Editing an antibody Fv against an Asp23/Gls24 family protein

The target was an Asp23/Gls24 family envelope stress response protein.

Target sequence: MSAKVTNQYGNIEIDNQVIAQVVYRAAMESYGLVGLAYKSKGIVELLKGENATKGVRVEEVEEDAIAIELYVIIQYGTNISTVANNIIDRVKYVVEKMTGVRVTRIDINVQGIRVK

Starting antibody Fv: VH: EVKLVESGEGLVKPGGSLKLSCAASGFTFSSKHMSWVRQTPEKRLDWVAYISKSGSEIYYADTVKGRFTISRDNARNTLYLQMSSLKSEDTAMYYCTRLLRREGNSRPSVWGTGTTVTVSS VL: DIVMTQSQKFMSTSVGDRVSVTCKASQNIDDYLAWYQQKSGQSPKVVIYSAKYRYSGVPDRFTGSGSGTDFTLTISNVQSEDLAEYFCHQYDSLPQTFGGGTKLEIK

A model of the two together, with the target as the first chain:
């Protein structure tokens, strides 16, 4: 359940839930993102408040790197590809800067569009 | 290099006991969840048991629950499987596995070399 | 328990061919599916995780596809070193379960 960073003094272990919180905060800074959604077994639920990080899936991959999956709701009238790419760039930058953990992949899964 | 080496192979009679060990190296053992998976002589793979990195969460397959105990010693980088009340259907190659997580779910990423348990009269 | 079914126990192929190994889950597991390769006398090794992503070092001729209940491992341009037994594995729910395996052999 954690990403690991080793330095000359020991090990830093970062819980995947902490990484999910960093990801959520970074993603929500992107123009055109309404919020995150939770998807399980074909059911999609817009997330609010304290449960918002459920729309972030952190996957451990080999060599102590991670992949991130986001389930998103995009604002109507924005360019979906542009919004998605901006989220990827911001999330990768912030997560790697704050944690030192390598992010090998970020998947944006657009679950819906908010018209209001 | 990540390595998992099981030991404790044995031939035991039904009702007997055996303890397996798995020596881990090449990674921070205490940061990884671990599992035992066995392969029967018919080559079927059966998940046996799971233990979280701290040892605080433990799950067993129904077929071994109450008879097998998974444990770990993080100071010695070793995973254990204590088997008791052994049955002929427990005959298998036993693999220690290091797990990678996706959300709350884990899968084997590295498998050990395996150790053989044979239960026969 | 989620039953993982690999309906083909044995498949013959030739070097250079394209082959597809199938796996069916008895209930929706989303994409919590991995493929393992086991060569004779060796331990299993992961090939594909999360239904479609190659593990590090796996040649790009291996591709995974599917979600829900129906999954496929496709090997294009089969090489002699790809001859092995292939197992699908669901890690959506406990108890975690494996398919019965598909042995790939050369004609």
């Amino acid at each position: 359940m954690s990403a690991k960073v080793t330095n000359q003094y020991g090990n830093i272990e970062i819980d995947n839930q902490v990484i999910a919180q960093v990801v959520y905060r970074a993603a929500m800074e992107s123009y055109g993102l309404v919020g995150l959604a939770y998807k399980s077994k074909g059911i999609v639920e817009l997330l609010k408040g304290e449960n918002a990080t459920k729309g972030v899936r952190v996957e451990e991959v080999e060599e102590d790197a991670i992949a991130i999956e986001l389930y998103v709701i995009i604002q109507y009238g924005t360019n979906i590809s542009t919004v998605a790419n901006n989220i990827i760039d911001r999330v990768k930058y912030v997560v790697e800067k704050m944690t030192g953990v390598r992010v090998t992949r970020i998947d944006i899964n657009v679950q819906g569009i908010r018209v209001k | 290099e990540v390595k998992l080496v099981e030991s404790g192979e044995g031939l035991v009679k039904p009702g007997g006991s055996l303890k397996l060990s798995c020596a881990a190296s090449g990674f921070t053992f205490s940061s990884k969840h671990m599992s035992w998976v066995r392969q029967t002589p018919e080559k079927r793979l059966d998940w046996v048991a799971y233990i979280s990195k701290s040892g605080s969460e433990i799950y067993y397959a129904d077929t071994v629950k109450g008879r097998f105990t998974i444990s770990r010693d993080n100071a010695r980088n070793t995973l254990y499987l204590q088997m008791s009340s052994l049955k002929s259907e427990d005959t298998a190659m036993y693999y220690c596995t290091r797990l990678l997580r996706r959300e709350g779910n884990s899968r084997p990423s590295v498998w050990g070399t395996g150790t053989t348990v044979t239960v026969s009269s | 328990d989620i039953v993982m079914t690999q309906s083909q126990k044995f498949m013959s192929t030739s070097v250079g061919d394209r082959v597809s190994v199938t796996c069916k889950a008895s209930q929706n597991i989303d994409d919590y599916l991995a493929w393992y390769q086991q060569k004779s006398g060796q331990s299993p090794k992961v090939v594909i995780y999360s239904a479609k992503y190659r593990y590090s070092g796996v040649p790009d001729r291996f591709t995974g596809s599917g979600s829900g209940t129906d999954f496929t491992l496709t090997i294009s341009n089969v090489q002699s070193e790809d001859l092995a037994e292939y197992f699908c594995h669901q890690y959506d729910s406990l108890p975690q379960t494996f398919g019965g395996g598909t042995k790939l052999e050369i004609k």

All structures and effects on binding described here were computed, and none was tested by experiment.

The first trial, H:K32I + L:Y32L + L:Y49F + L:Y53I, was predicted to impair binding severely. (H: and L: mark the binder's heavy and light chains, residues without a prefix are the target's, and each chain is numbered sequentially.) In the starting design, L:Tyr49 rested against Glu59 and Val61 and hydrogen-bonded to Arg105, while L:Tyr53 lay against Arg105 and hydrogen-bonded to Asp107. H:Lys32 and L:Tyr32 only grazed the target. The variant could not be placed with confidence. Stripping polar groups from beside such a charged surface may have been costly, though no one edit could be blamed. The starting design remained the parent, the design on which the next trial was built.

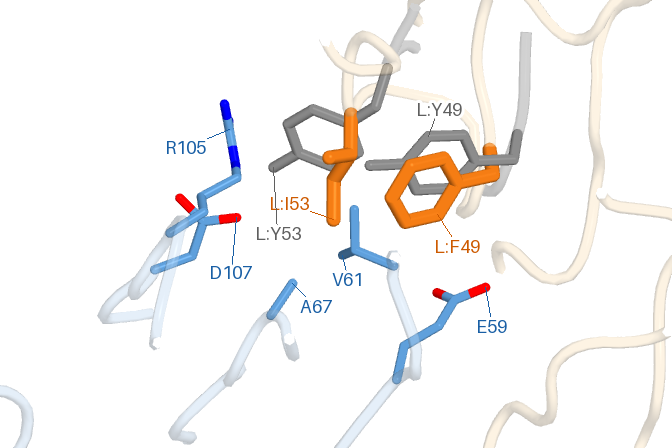
L:Y49F and L:Y53I near Glu59, Val61, Arg105 and Asp107, with old side chains in gray, new ones in orange and target residues in blue. Dashes in these pictures mark polar contacts in a single prediction; some don't hold up in repeat predictions, and the text doesn't count them.

Trial 2 made the single edit H:R107F, and predicted binding fell sharply. H:Arg107, in the CDR-H3 loop, had only brushed Glu59 and Glu60, yet the phenylalanine variant had no reliable pose. Such faint contacts did not explain the loss, although a positive charge near two glutamates may have helped from a distance.

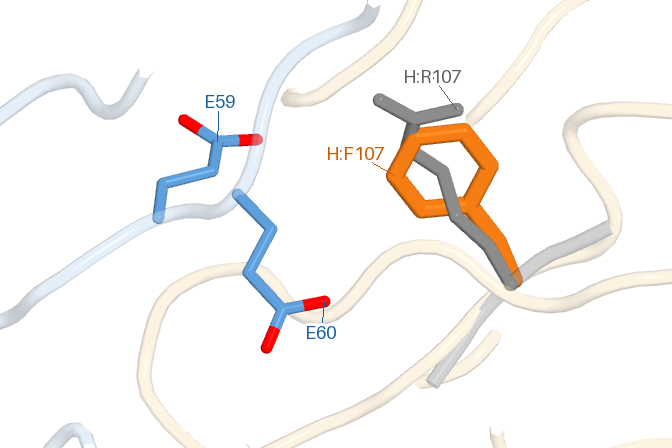
H:R107F overlaid on the parent's pose, beside Glu59 and Glu60.

In trial 3, H:E103G was predicted to improve binding. H:Glu103, also in CDR-H3, had leaned on Arg57 and formed a backbone-to-backbone hydrogen bond with Val58. Glycine gave up the Arg57 contact but kept the hydrogen bond, which needs no side chain. Elsewhere, L:Asp31 no longer sat close to the similarly charged Glu69, and L:Tyr49 lost its hydrogen bond to Arg105. The backbone seemed to be what mattered here, and a small, flexible residue may have let the loop settle more easily against the target's strand. This variant became the parent.

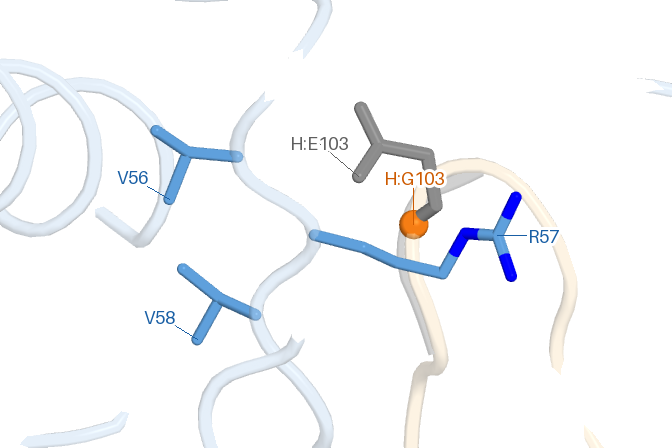
H:E103G beside Val56, Arg57 and Val58.

Trial 4 combined H:S31L + H:L100I + H:G103R + L:Y49N and was predicted to impair binding greatly. In the parent, H:Leu100 pressed against Glu60 and Val61, L:Tyr49 covered Glu59 and Val61, and H:Gly103 bonded to the Val58 backbone. H:Ser31 scarcely reached Met1 and Glu13. No dependable complex emerged for the variant. Arginine may have brought unwelcome bulk and positive charge next to Arg57, and asparagine offers much less packing surface than tyrosine, but the effects could not be separated.

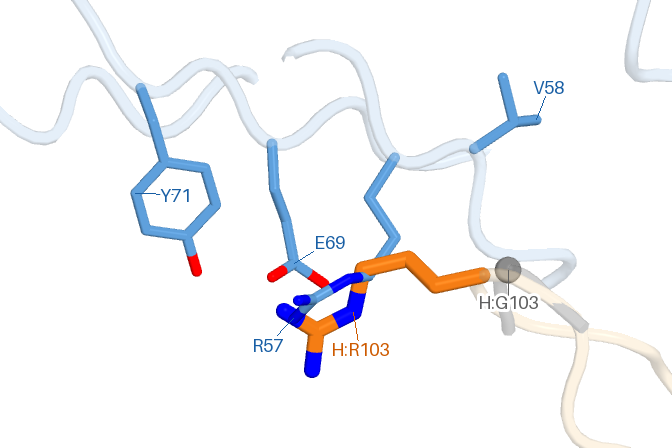
H:G103R overlaid on the parent's pose, with Arg57, Val58, Glu69 and Tyr71.

H:R102Y, alone in trial 5, brought a large predicted loss of binding. H:Arg102 had lain against Arg57 and Glu59 and formed a salt bridge with Glu69, at the price of putting its charge close to that of Arg57. Tyrosine would remove both the repulsion and the salt bridge, and with it the binder's position became uncertain. The pairing with Glu69 was probably worth more than the repulsion cost, and a rigid ring may also have fitted poorly.

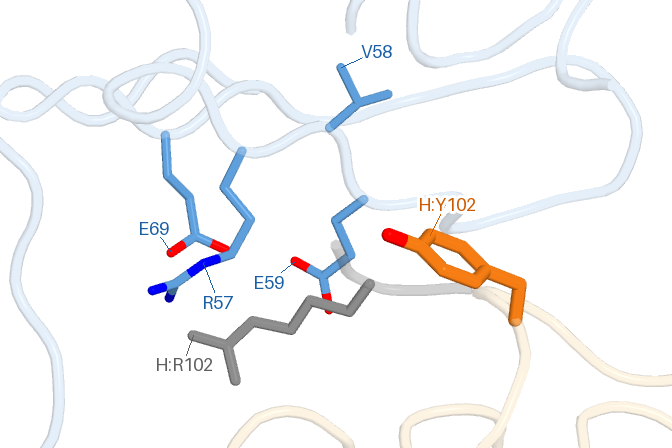
H:R102Y overlaid on the parent's pose, with Arg57, Glu59 and Glu69.

Trial 6 tested L:D30E, which was predicted to impair binding. L:Asp30 in CDR-L1 had rested against Lys41 and hydrogen-bonded to its backbone. Glutamate, one carbon longer, kept both contacts and added a salt bridge with Arg57, but nearby L:Asn28 lost its contact with Lys41. The extra length may have disturbed the loop's fit. A new salt bridge was not enough to make a better design, and the parent was kept.

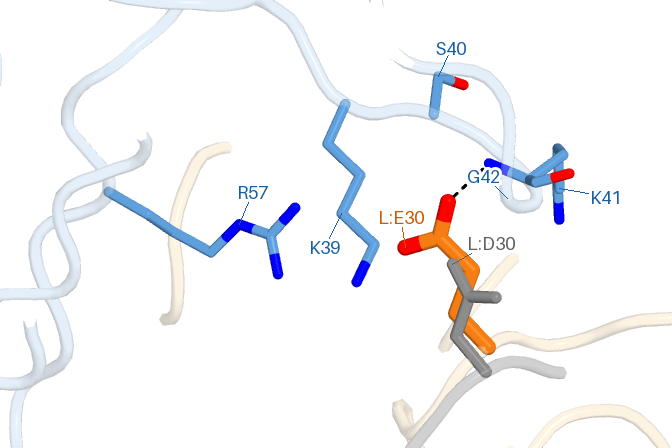
L:D30E near Ser40, Lys41, Gly42 and Arg57.

Binding was also predicted to weaken in trial 7, which combined H:S30F + L:D30E + L:Y32L + L:S56R.

Hmm

I need to restate this without the slip, so the trial reads from its edits: L:Ser56 in CDR-L2 had hardly reached Glu62, whereas arginine lay against it and formed salt bridges with Glu62 and Asp64, though close to the target's own positive Arg102. H:Phe30 gained a contact with Glu13 that serine had lacked, and H:Ser31 settled against Met1 and Glu13. On the other hand, L:Glu30 lost the hold on Lys41 and only skimmed Arg57, and L:Leu32 could not replace the tyrosine's hydrogen bond to Arg57. L:Asn28 also left Lys41, and L:Tyr53 lost its bond to Asp107. The losses apparently outweighed the gains.

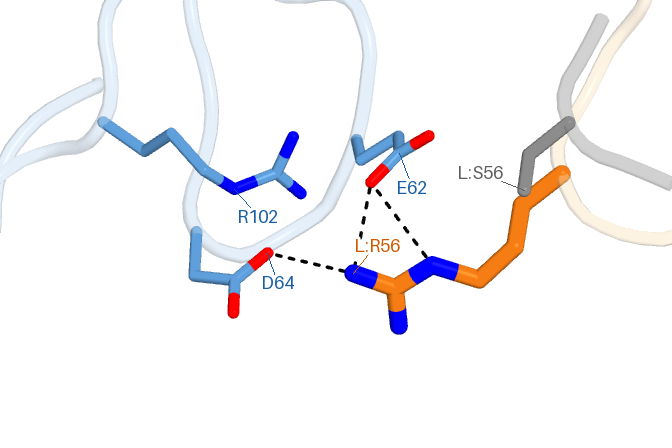
L:S56R with the target's Glu62, Asp64 and Arg102.

Trial 8 introduced H:S54D + H:R101Q + H:R102K + L:Y53H, and predicted binding improved. H:Gln101 kept the arginine's packing and backbone hydrogen bonds with Glu60 and added a hydrogen bond to the Met1 backbone. H:Lys102 preserved the Glu69 salt bridge and the contacts with Arg57 and Glu59, without the close approach of like charges. L:His53 still lay against Arg105 and hydrogen-bonded to it, but did not bond to Asp107. Neither H:Ser54 nor H:Asp54 made a lasting contact.

Salt bridges also appeared between H:Lys32 and Glu60 and between L:Asp30 and Lys41, while L:Asp31 was again close to Glu69. Less repulsion at Arg57 and the added polar contacts were plausible reasons for the gain, but no edit was tested alone. All four were carried forward with H:E103G as the new parent.

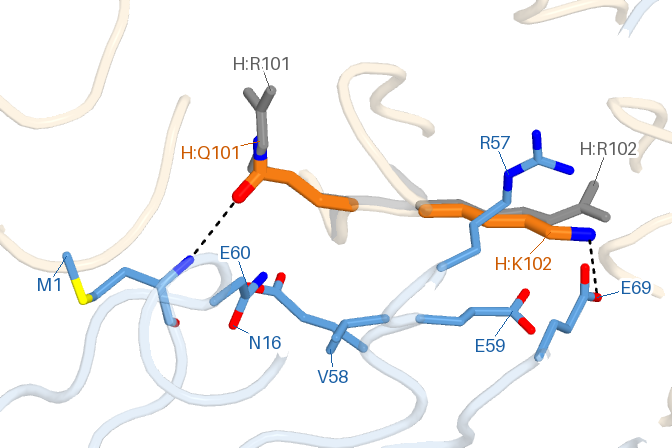
H:R101Q and H:R102K with Met1, Arg57, Glu59, Glu60 and Glu69.

H:S30K + H:S31W + L:D30L + L:S50Y, in trial 9, was predicted to impair binding heavily. In the parent, H:Ser30 just reached Glu13, H:Ser31 sat against Met1 and Glu13, L:Asp30 held Lys41, and L:Ser50 hydrogen-bonded to Glu59. The variant found no convincing placement. Leucine cannot supply aspartate's salt bridge or side-chain hydrogen bond, and the aromatic rings may have been too large for spaces that suited serine.

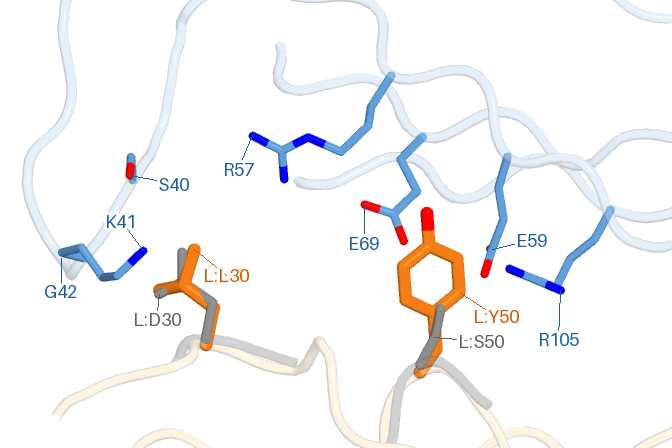
L:S50Y and L:D30L overlaid on the parent's pose, with Lys41, Arg57, Glu59 and Glu69.

With H:S30N + H:R98S + L:D30E + L:Y49G in trial 10, predicted binding was far weaker. None of the new residues touched the target consistently. Gone were the salt bridge from H:Arg98 to Glu63, the grip of L:Asp30 on Lys41, the packing of L:Tyr49 and the faint contact of H:Ser30. H:Leu100 moved from Val61 to Glu62 and Glu63, H:Lys102 traded Glu69 for Glu59, and H:Lys32 lost its salt bridge with Glu60. The binder seemed to have slipped once several anchors changed together.

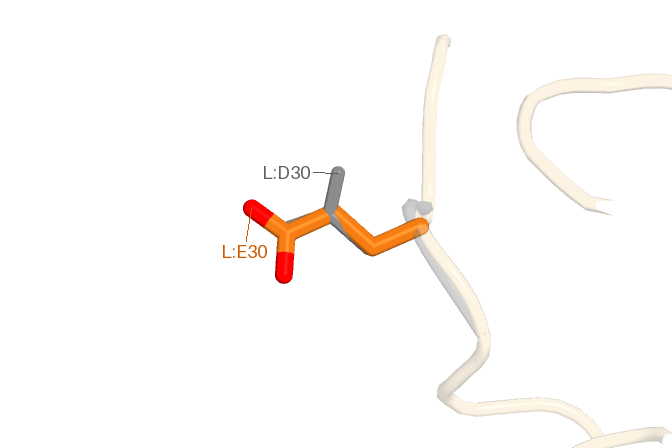
L:D30E with the parent overlaid on the variant's pose and no target residue near enough to draw.

Trial 11 made only H:G104T, and the prediction was a large impairment of binding. Neither glycine nor threonine had a steady contact with the target, so the contacts offered no explanation. Glycine can adopt backbone shapes that branched threonine resists, and CDR-H3 may have needed that freedom to position its neighboring residues.

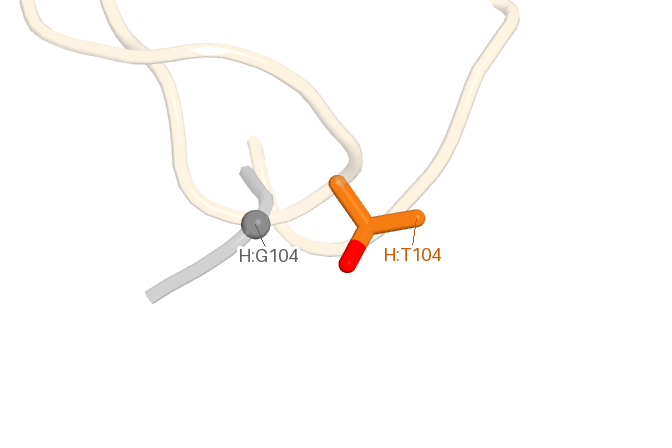
H:G104T with the parent overlaid on the variant's pose and no target residue within drawing range.

In trial 12, H:S30T + H:S31E + L:S50W + L:S56A was predicted to impair binding severely. H:Ser30 and L:Ser56 had made only marginal contacts, but H:Ser31 had rested on Met1 and Glu13, and L:Ser50 had bonded to Glu59. The new complex was too uncertain for its contacts to be read. H:Glu31 may have repelled Glu13, and tryptophan, like tyrosine before it, may have crowded the site of L:Ser50.

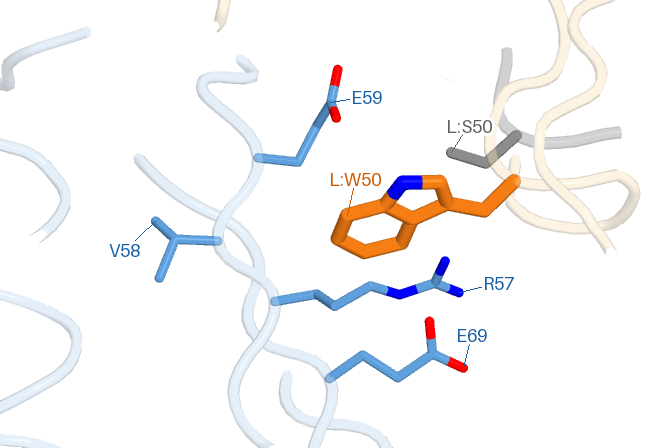
L:S50W near Arg57, Val58, Glu59 and Glu69.

Trial 13 applied H:K53Q + H:Q101R + H:K102Y + L:H53N, and predicted binding dropped steeply. The edits replaced H:Lys53 and H:Gln101, which both touched Met1, along with H:Lys102, the partner of Glu69, and L:His53, the partner of Arg105. No trustworthy pose resulted. H:Tyr102 was a likely contributor, since it had been damaging by itself in an earlier parent, whereas H:Arg101 had been compatible with the interface.

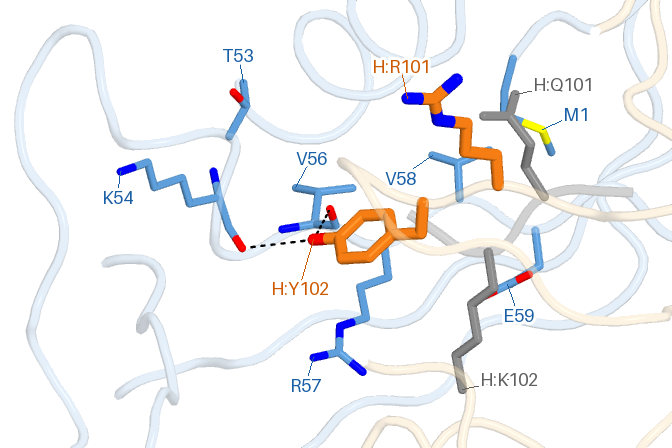
H:K102Y and H:Q101R with Met1, Arg57, Val58 and Glu59.

H:L100H + H:K102L + H:G103W + L:S50Y made up trial 14 and was predicted to impair binding greatly. The parent's residues had supplied packing against Glu60 and Val61, the Glu69 salt bridge, the Val58 backbone bond and the Glu59 hydrogen bond, respectively. The variant could not be positioned reliably. Losing the charge of H:Lys102 and enlarging H:Gly103 and L:Ser50 echoed earlier setbacks, though each edit's share was unknown.

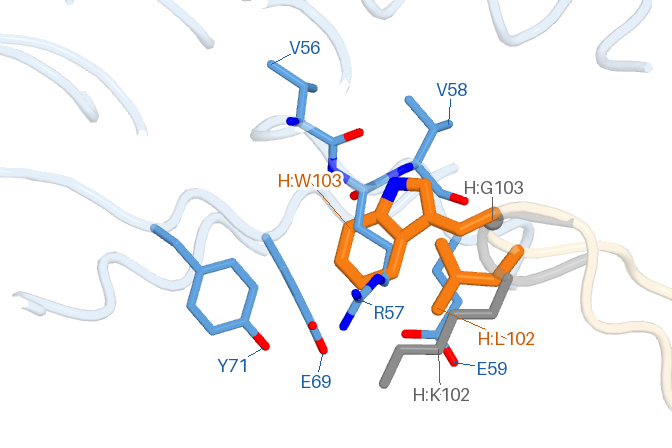
H:G103W and H:K102L overlaid on the parent's pose, with Arg57, Val58, Glu59 and Glu69.

The best design overall came from trial 8 and carried H:S54D + H:R101Q + H:R102K + H:E103G + L:Y53H. It was predicted to bind far better than the starting design, and its interface was modeled with confidence.

Final sequence: VH: EVKLVESGEGLVKPGGSLKLSCAASGFTFSSKHMSWVRQTPEKRLDWVAYISKDGSEIYYADTVKGRFTISRDNARNTLYLQMSSLKSEDTAMYYCTRLLQKGGNSRPSVWGTGTTVTVSS VL: DIVMTQSQKFMSTSVGDRVSVTCKASQNIDDYLAWYQQKSGQSPKVVIYSAKHRYSGVPDRFTGSGSGTDFTLTISNVQSEDLAEYFCHQYDSLPQTFGGGTKLEIK

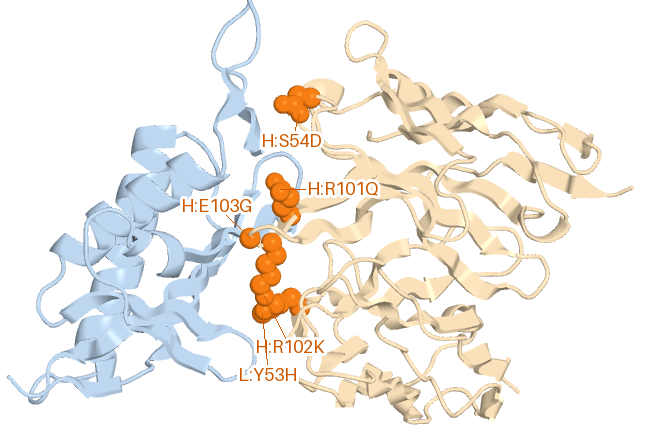
The whole final complex, with the target in pale blue, the binder in pale orange and the side chains that differ from the start as orange spheres.

The predictions favored a binder whose CDR-H3 followed the target strand from Arg57 to Val61. That meant a hydrophobic H:Leu100 against Val61, backbone hydrogen bonds from H:Gln101 to Glu60 and from H:Gly103 to Val58, and a flexible positive side chain, H:Lys102, reaching Glu69. Around this core, they favored matched charges, with H:Lys32 at Glu60, H:Arg98 at Glu63, and L:Asp30 and L:Asp92 at Lys41. The rings of L:Tyr49 and L:His53 covered Val61 and Arg105, while the small H:Ser31 and L:Ser50 fitted beside Glu13 and Glu59.

The clearest things to avoid, each predicted from a single edit, were H:Tyr102, H:Thr104, H:Phe107 and the longer acid L:Glu30. Bulky replacements for H:Ser31, H:Gly103 and L:Ser50, and small ones for L:Tyr49, also fared poorly, though only in combinations. Above all, the predictions favored keeping the glycines and the charge pairings of CDR-H3, and treating its residues with care even where they made little contact with the target.